What a tryptophan-edged patch asks of an antibody

The residue that stands out on this site is a tryptophan. It sits at the end of a strand, just before a short loop that carries both charged residues and glycines, and it offers a binder a broad aromatic surface. Around it lie small polar residues, an arginine and a pair of neighboring acids. The target is a DUF3224 domain-containing protein from the Terrabacteria group, and the binder is an antibody Fv, with heavy chain HC and light chain LC.

Target sequence: MTTTHATGTVASTSWEEAEYSEAEGHAKLTQAHVTNRYQGEIEGDGTLEYLMAYENDEHATFIGMERITGRLGGRSGSFVLQHHGTYHDGIVTGAWSVVSGSGRGELLQLSGAGGYRWEGRADGTMPFTLDYSLDEPA

Starting binder: VH: EVQLVQSGAEVKKPGESLRISCKGSGYTFTDYVISWVRQMPGKGLEWMGRIYIGNSKINYSPSFQGHVTLSADKSISTAYLQWSSLKASDTAIYYCARGAVMWPGVFESWGQGTLVTVSS VL: DIQMTQSPSSLSASVGDRVTITCRASQSIGKFLNWYQQKPGKAPKLLIYAATDLQSGVPSRFSGRLSGTDFTLTISSLQPEDFATYYCQQFRRTSWTFGQGTKVEIK

Modelled complex:
Amino acid sequence: MTTTHATGTVASTSWEEAEYSEAEGHAKLTQAHVTNRYQGEIEGDGTLEYLMAYENDEHATFIGMERITGRLGGRSGSFVLQHHGTYHDGIVTGAWSVVSGSGRGELLQLSGAGGYRWEGRADGTMPFTLDYSLDEPA
Amino acid sequence: EVQLVQSGAEVKKPGESLRISCKGSGYTFTDYVISWVRQMPGKGLEWMGRIYIGNSKINYSPSFQGHVTLSADKSISTAYLQWSSLKASDTAIYYCARGAVMWPGVFESWGQGTLVTVSS
Amino acid sequence: DIQMTQSPSSLSASVGDRVTITCRASQSIGKFLNWYQQKPGKAPKLLIYAATDLQSGVPSRFSGRLSGTDFTLTISSLQPEDFATYYCQQFRRTSWTFGQGTKVEIK
């Protein structure tokens, strides 16, 4: 089994967020529709849906599903990443894993996990990691 | 190099329409947000509104809602600020500025400004 | 709207002086504040973003600080090219606002 370490940057290219549940004295719940552009060892575009739970304006927990279409380590295809993480005082810490069976094209047997941490950059880019494997067919 | 190049100075009369432009180069235009900022003679800076180029979402400052229109033409990497009926109080310099989608309010790059003079 | 109150409106200083400009937000904005420099006839230039982070290419004599809703821009040793007007700008919410500006003039 071979695990390959992929790195790069991602920048959101659109972000539309709307509250879907609000109650006095309770966490605000939102849905965000996000598009992303990946550069580096992932090259392509992502379409992401987040669900956000805000404890307050400075603290939130989120989950999401993102389909990425493009190239991973030079292999063309698409795959889905499951995200989870937190926003805490301007810092985003996220973890992601490849959804089992989601790979397409040259990525059919893709598995992997990684994450990202964003501390704020004026250019809007965020570094990521993905440690991935492609199992050989029998 | 990121550049925002605005259209030239304009001299207009009250009641006339006007559209000024801001052309982006050196980057993927559709990945960013363009804001417009007014500076009246001898005064400070006022944010007027923004347009997310990729999805055409527009938000206006409350002070400018209904007074101007923002738009863009992705095919020529150009954003526009438009008045349907100019007033003398629209005399100002107008800047375009670029922001990233994640932090659209950080104006990292600016156009050179367009002087609009509205007088009888 | 979040109002930004900037002080002083103007100041006179000499080359080499330490200059401090203050900006106060009408409500909590966290670190979501930028500082810009504008010279006569020129577009504004980003100096500091997120209250404390120096923009690439900006000299280290510029620094930013926050405490609660109070923000300061400091020029540790004023240079001839620093005579300009300085603006703070908040970007916390969906409607962004600038302070009224501080003109730094040669004494």

Residues are numbered straight along each chain, not by an antibody scheme. Structures and outcomes here are all computed; nothing was measured in a laboratory.

The tryptophan is target W118, and the loop after it runs from E119 to G124. In the starting design, HC W103 packs on W118, G120 and R121, while HC M102 reaches S12, W15 and W118. HC V101 lies along S12, T13 and S14. At one edge HC D31 pairs with target R37; at another LC R93 pairs with target D57. LC Y49 covers R121 and A122. Each variant below changes the best design so far, which at first is this one.

Does the variant with HC W103R and LC F32I leave the binding affinity of the binder intact? HC W103, in CDR-H3, packs on target W118, G120 and R121. LC F32, in CDR-L1, only grazes target Y87. No: predicted affinity drops a long way, and the best design so far stays. The model no longer settles on a placement for the binder, so there are no new contacts to read. A likely factor is the loss of the aromatic ring beside W118, though the two edits can't be separated.

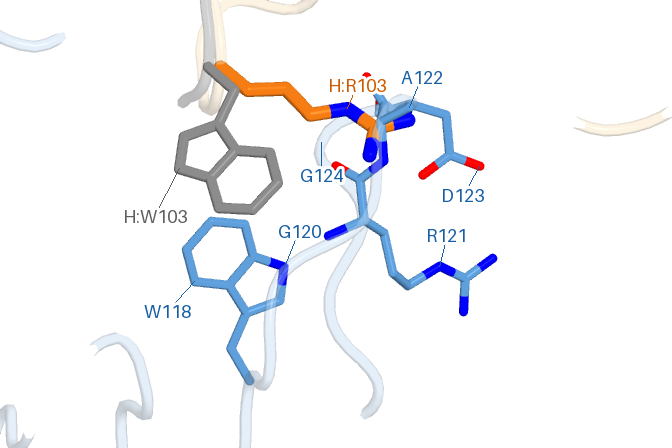
HC W103R, laid onto the earlier design's pose, with the old side chain in gray, the new one in orange and target residues W118, G120, R121, A122, D123 and G124 in blue. Here and below, any dashes link polar atoms that lie close in one sampled model; the discussion ignores those that don't recur across predictions.

Would you say that the variant with LC F32L and LC R93A is predicted to bind the target more tightly or more loosely than the best design so far? LC F32 has its light touch on target Y87, and LC R93, in CDR-L3, forms a salt bridge with target D57. More loosely, by the prediction, so neither edit is kept. L32 and A93 both lack a steady contact with the target. Neighboring LC R92 picks up a salt bridge with D57, but that doesn't rescue the variant. Alanine has no charge to offer D57, which probably contributes.

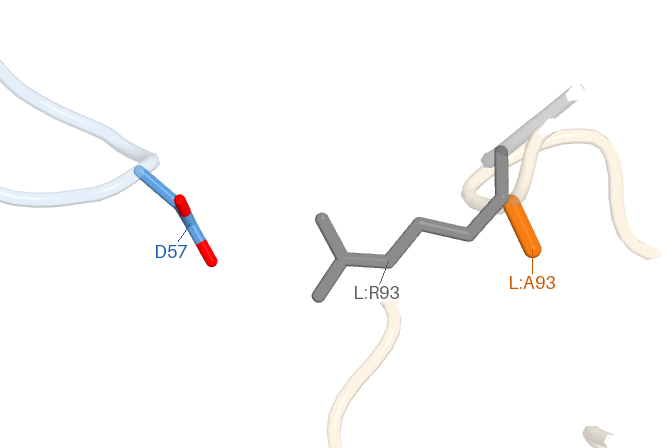
LC R93A, shown with target D57.

Does pairing HC D31E with LC R92Q weaken the interaction between the binder and the target? HC D31, in CDR-H1, packs on target T13 and forms a salt bridge with target R37. LC R92 lies lightly against D57, E58 and Y87. Yes, the predicted interaction weakens greatly, and the best design so far is unchanged. The modelled pose is lost. E31 keeps the negative charge but is longer, while Q92 gives up a positive charge near two acids; either could matter, and this variant can't say which.

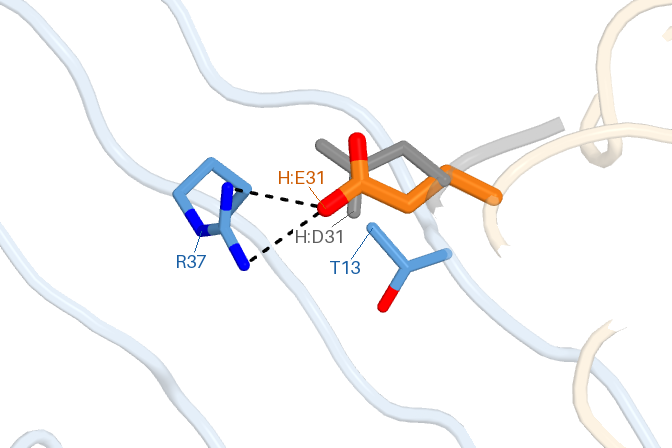
HC D31E, shown with target T13 and R37.

Is HC G99S deleterious to binding of the target? HC G99 is in CDR-H3 and has no steady contact with the target. Yes, it is predicted to be deleterious, by a plain margin, and the glycine stays. S99 doesn't touch the target either. What changes is nearby: HC V106 no longer packs on target A122. Glycine allows a backbone more freedom than serine does, so the edit may act through the shape of the loop, but the contacts alone don't settle it.

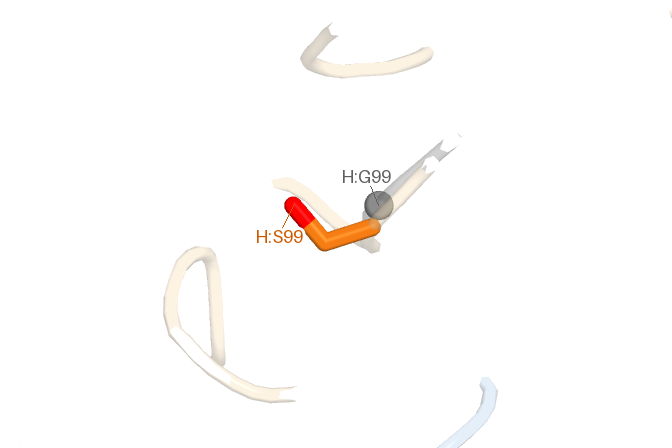
HC G99S, with no target residue close enough to be drawn.

Does LC Y49R leave the binding affinity intact? LC Y49 is a framework residue, yet it packs on target R121 and A122. No, the predicted affinity falls sharply, and tyrosine remains in the best design so far. No dependable pose survives. This edit stands alone, so the loss belongs to it. Arginine replaces an aromatic ring with a positive charge close to the target's own R121, a poor exchange that probably explains the damage.

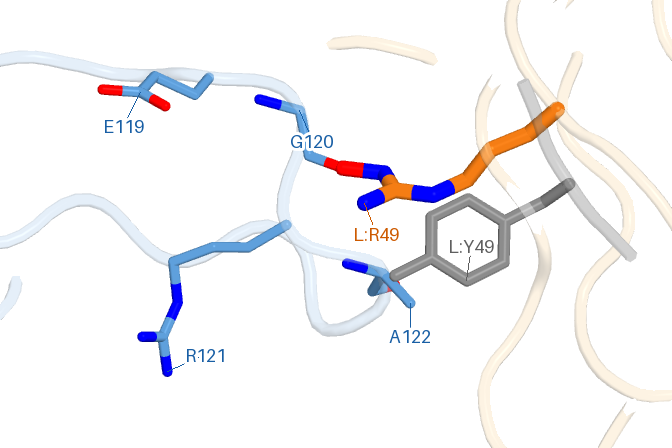
LC Y49R, shown with target E119, G120, R121 and A122.

Is the variant carrying HC T28S, LC Y49A and LC R92W predicted to be a tighter or a looser binder than the best design so far? HC T28, in CDR-H1, brushes target R37. LC Y49 packs on R121 and A122, and LC R92 sits lightly by D57, E58 and Y87. Much looser, according to the prediction, and all three edits are dropped. Again the model finds no placement it can trust. Losing the Y49 ring is a plausible cause, but W92 also removes a positive charge near the acids, so the blame can't be divided.

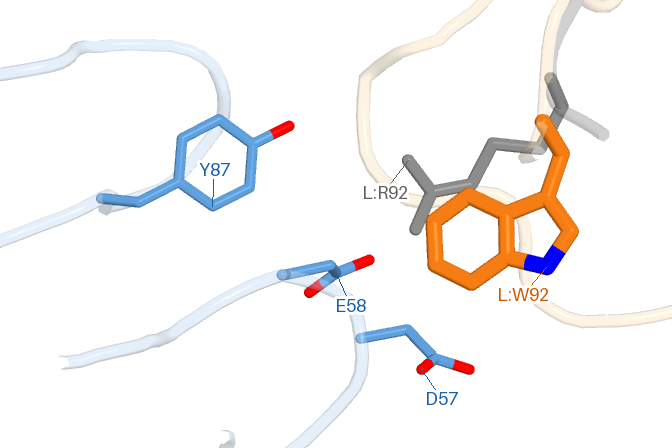
LC R92W, shown with target D57, E58 and Y87.

Do HC T28N, HC N55A and HC W103Y, made together, weaken the interaction between the binder and the target? HC T28 brushes target R37, HC N55 in CDR-H2 packs on target S14, and HC W103 packs on W118, G120 and R121. Yes, the predicted interaction weakens, though the pose holds, and the best design so far stands. Y103 keeps all three of the tryptophan's contacts, and N28 still brushes R37. A55 has only slight contact with S14 and E16. HC K57 gains a salt bridge with E16 and LC R92 gains one with D57, while HC V106 loses A122. The new charge pairs evidently don't make up the deficit; tyrosine's smaller ring may be part of it.

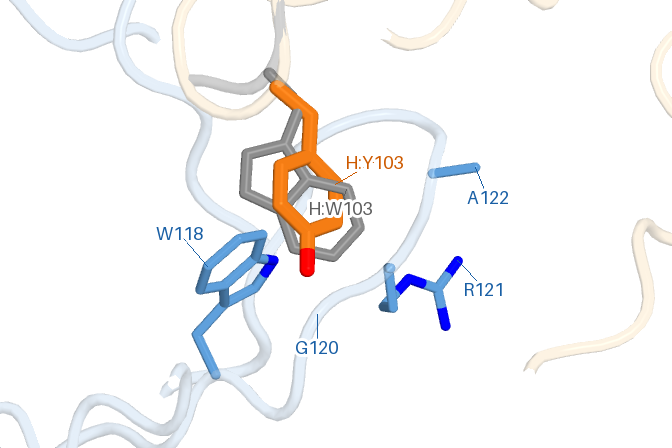
HC W103Y, shown with target W118, G120, R121 and A122.

Is the combination of HC M102R, HC F107L and LC K31R deleterious to binding of the target? HC M102 packs on target S12, W15 and W118. HC F107, also in CDR-H3, has no steady contact, and LC K31 makes a hydrogen bond to the backbone of E119. No; it is predicted to be advantageous, and all three edits are carried forward. R102 hydrogen-bonds to S12 and packs on S12, W118, G124 and M126. L107 still touches nothing steadily, and R31 has only a light contact with E119. The contacts point toward R102, whose long, polar side chain can serve both S12 and W118, but the three edits weren't tested apart.

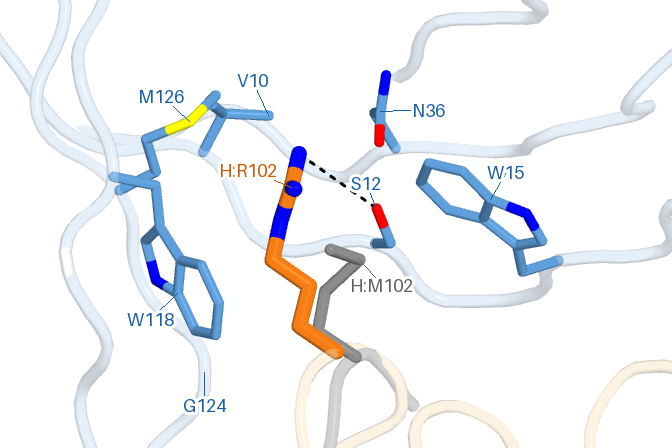
HC M102R, shown with target V10, S12, W15, N36, W118, G124 and M126.

Does the variant with HC V101A and HC W103D leave the predicted affinity intact? HC V101 packs on target S12, T13 and S14, and HC W103 on W118, G120 and R121. No, the predicted affinity drops heavily, and the best design so far keeps both residues. The pose falls apart in the model. Both edits shrink a side chain that covers the target, and aspartate also puts a charge where an aromatic ring had been. Lost packing is the likely reason, with no way to share it out between the two.

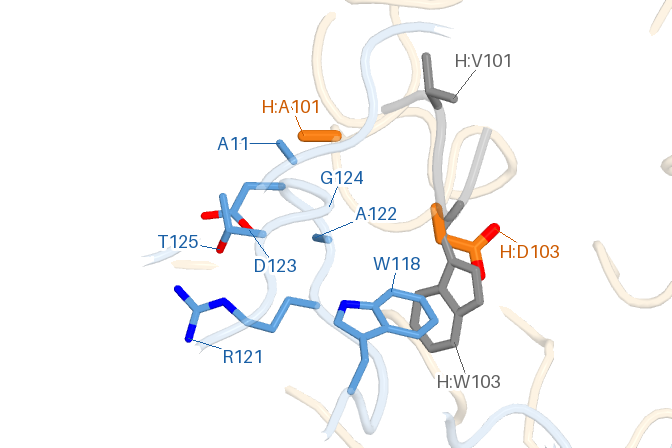
HC V101A and HC W103D, laid onto the earlier design's pose, shown with target A11, W118, R121, A122, D123, G124 and T125.

Will HC W103I make the binder hold the target more tightly or more loosely than the best design so far? HC W103 packs on target W118, G120 and R121. Far more loosely, the prediction says, and the tryptophan stays. Here the pose survives: I103 packs on W118, G120 and A122, and HC R102 gives up its packing on G124. Touching W118 is therefore not enough. Isoleucine is greasy but smaller and has no aromatic ring, which probably accounts for much of the loss.

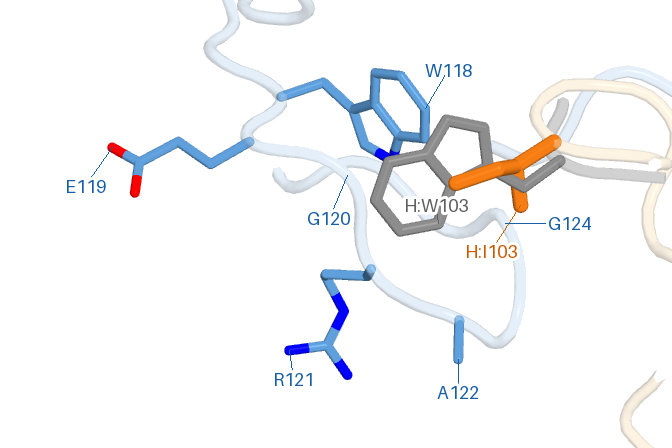
HC W103I, shown with target W118, E119, G120, R121, A122 and G124.

Does LC F32Q weaken the interaction between the binder and the target? In the best design so far, LC F32 has a slight contact with target G90. Yes, the predicted interaction weakens, and phenylalanine is retained. Q32 does form a hydrogen bond to target Y87, while HC R102 loses its packing on G124. A new hydrogen bond looks like progress, yet the variant fares worse. Swapping an aromatic side chain for a polar one may cost more than the bond returns, but the contacts don't fully explain it.

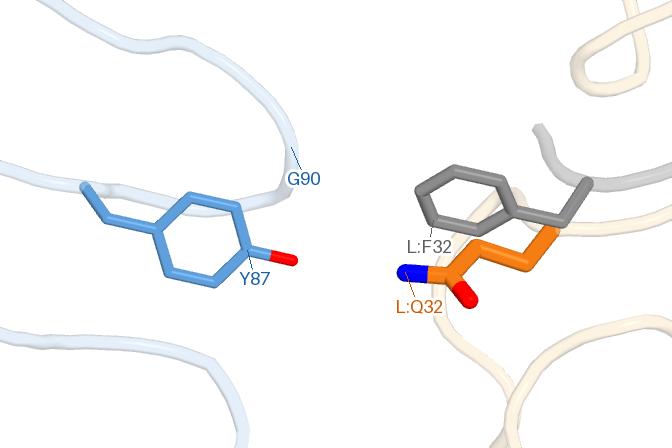
LC F32Q, shown with target Y87 and G90.

Is the variant with HC D31L and HC R102A deleterious to binding? HC D31 packs on target T13 and pairs with R37. HC R102 hydrogen-bonds to S12 and packs on S12, W118, G124 and M126. Yes, severely so in the prediction, and both residues remain as they were. No reliable pose is left. Leucine can't form a salt bridge with R37, and alanine can't reproduce the arginine's polar contact, so losing these interactions is a reasonable suspect, with the shares unknown.

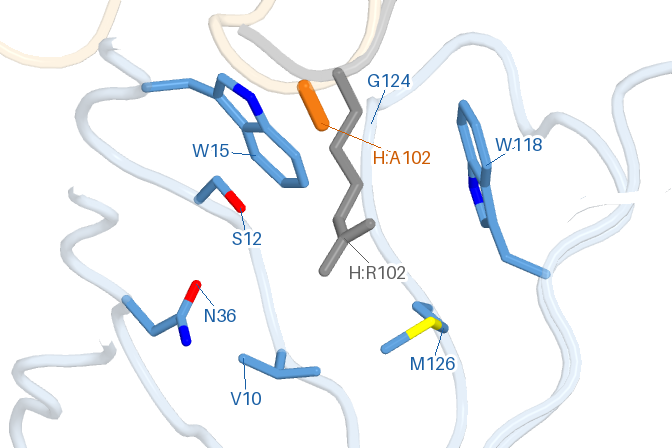
HC R102A, shown with target V10, S12, W15, N36, W118, G124 and M126.

Does HC R102L, on its own, leave the binding affinity intact? HC R102 has the same hydrogen bond to target S12 and the same packing on S12, W118, G124 and M126. No, predicted affinity drops, by a plain margin, and the arginine stays in the best design so far. L102 packs on S12, W15 and W118. It keeps the greasy side of the contact, but a leucine side chain can't hydrogen-bond to S12, and that is the likely cost.

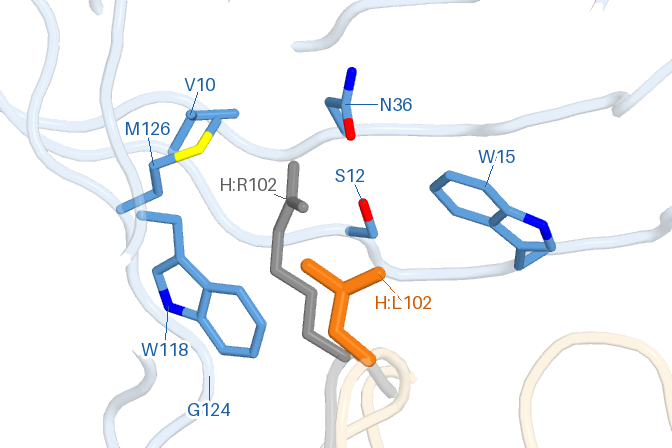
HC R102L, shown with target V10, S12, W15, N36, W118, G124 and M126.

With HC T28I and HC E108N together, is the binder predicted to grip the target more tightly or more loosely than the best design so far? HC T28 brushes target R37, and HC E108, in CDR-H3, rests lightly near A122 and D123. More tightly, by the prediction, and both edits join the best design so far. I28 now packs on R37, and N108 makes a hydrogen bond to the backbone of A122. HC R102 loses its packing on G124, so that contact isn't essential to a gain. Removing a negative charge near D123 probably helps, but the two edits share the credit.

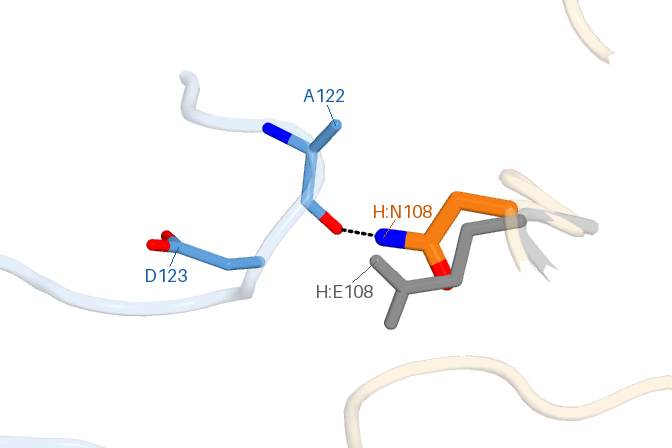
HC E108N, shown with target A122 and D123.

Does the variant with LC Y49N and LC R92A weaken the interaction between the binder and the target? LC Y49 packs on target R121 and A122. LC R92 now hydrogen-bonds to the backbone of D57 and forms a salt bridge with E58. Yes, the predicted interaction weakens greatly, and neither edit is kept. N49 hydrogen-bonds to the backbone of G120, but A92 has no steady contact. HC N55 trades its packing on S14 for a hydrogen bond to E16, and LC F32 packs on G90. These gains don't compensate, probably because an aromatic surface and a charge pair are both gone.

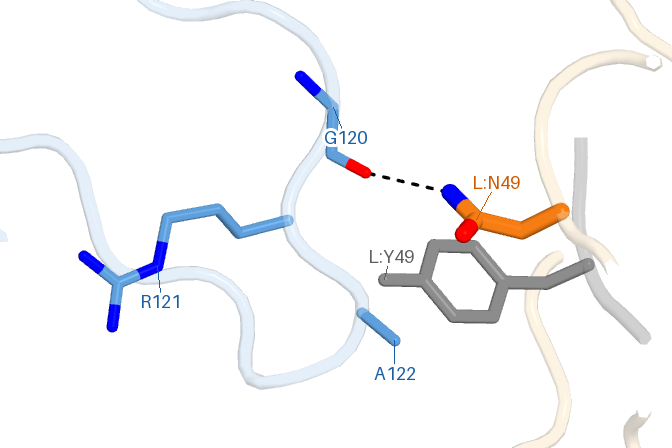
LC Y49N, shown with target G120, R121 and A122.

Is HC Y52Q deleterious to binding of the target? HC Y52, in CDR-H2, has no steady contact with the target. No; it is predicted to be advantageous, and the edit is carried forward. Q52 packs on target S14 and hydrogen-bonds to the backbone of W15. As the only edit, it earns the credit. A polar side chain probably suits this spot because it can satisfy the exposed backbone of the strand.

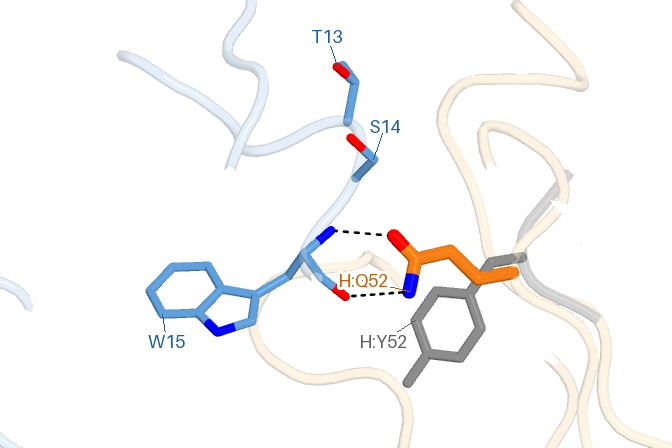
HC Y52Q, shown with target T13, S14 and W15.

That last variant is the best overall. It differs from the start by HC T28I, Y52Q, M102R, F107L and E108N and LC K31R, and it is predicted to bind far better than the starting design.

Final binder: VH: EVQLVQSGAEVKKPGESLRISCKGSGYIFTDYVISWVRQMPGKGLEWMGRIQIGNSKINYSPSFQGHVTLSADKSISTAYLQWSSLKASDTAIYYCARGAVRWPGVLNSWGQGTLVTVSS VL: DIQMTQSPSSLSASVGDRVTITCRASQSIGRFLNWYQQKPGKAPKLLIYAATDLQSGVPSRFSGRLSGTDFTLTISSLQPEDFATYYCQQFRRTSWTFGQGTKVEIK

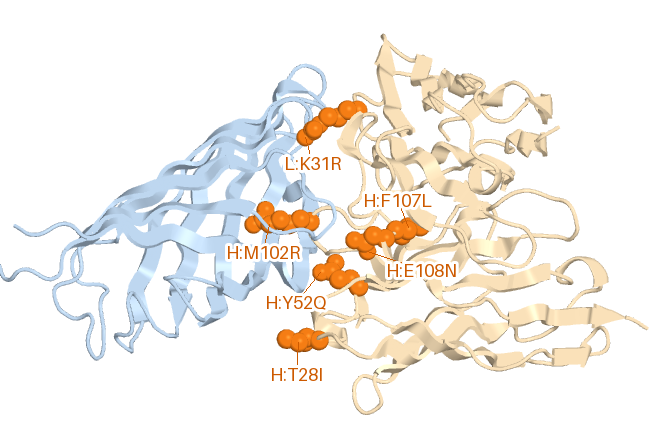
The whole final complex, with the target in pale blue, the binder in pale orange and the side chains that differ from the start as orange spheres.

What does this target want from a binder? Above all, the predictions favor a tryptophan at HC 103, against target W118 and G120. Every replacement tried there fares worse, and isoleucine does so alone, even while still touching W118. Beside it, HC 102 favors arginine, which can combine packing on W118 with a hydrogen bond to S12; leucine alone is worse. LC 49 favors tyrosine over R121 and A122, since arginine alone is very costly and the variants with alanine or asparagine also fail.

Along the strand at S14 and W15, a polar glutamine at HC 52 is a clear predicted gain. At A122, asparagine at HC 108 looks better than glutamate, and isoleucine at HC 28 seems to suit R37, though those two came together. HC V101 and N55 cover S12 to W15 in the final model, but they were changed only alongside other residues.

The charged edges want opposite charges: aspartate at HC 31 for R37, and arginines at LC 92 and 93 for E58 and D57. Every variant that altered them is predicted to be worse, but always with another edit present, so this advice is less certain. LC 32 favors phenylalanine, with glutamine alone worse. HC 99 is best left as glycine even though it touches nothing.

The predictions advise against trading the aromatic residues at HC 103 and LC 49 for small or charged ones, and against counting a new hydrogen bond or salt bridge as a gain by itself. Several variants here acquire one and are still predicted to bind less well.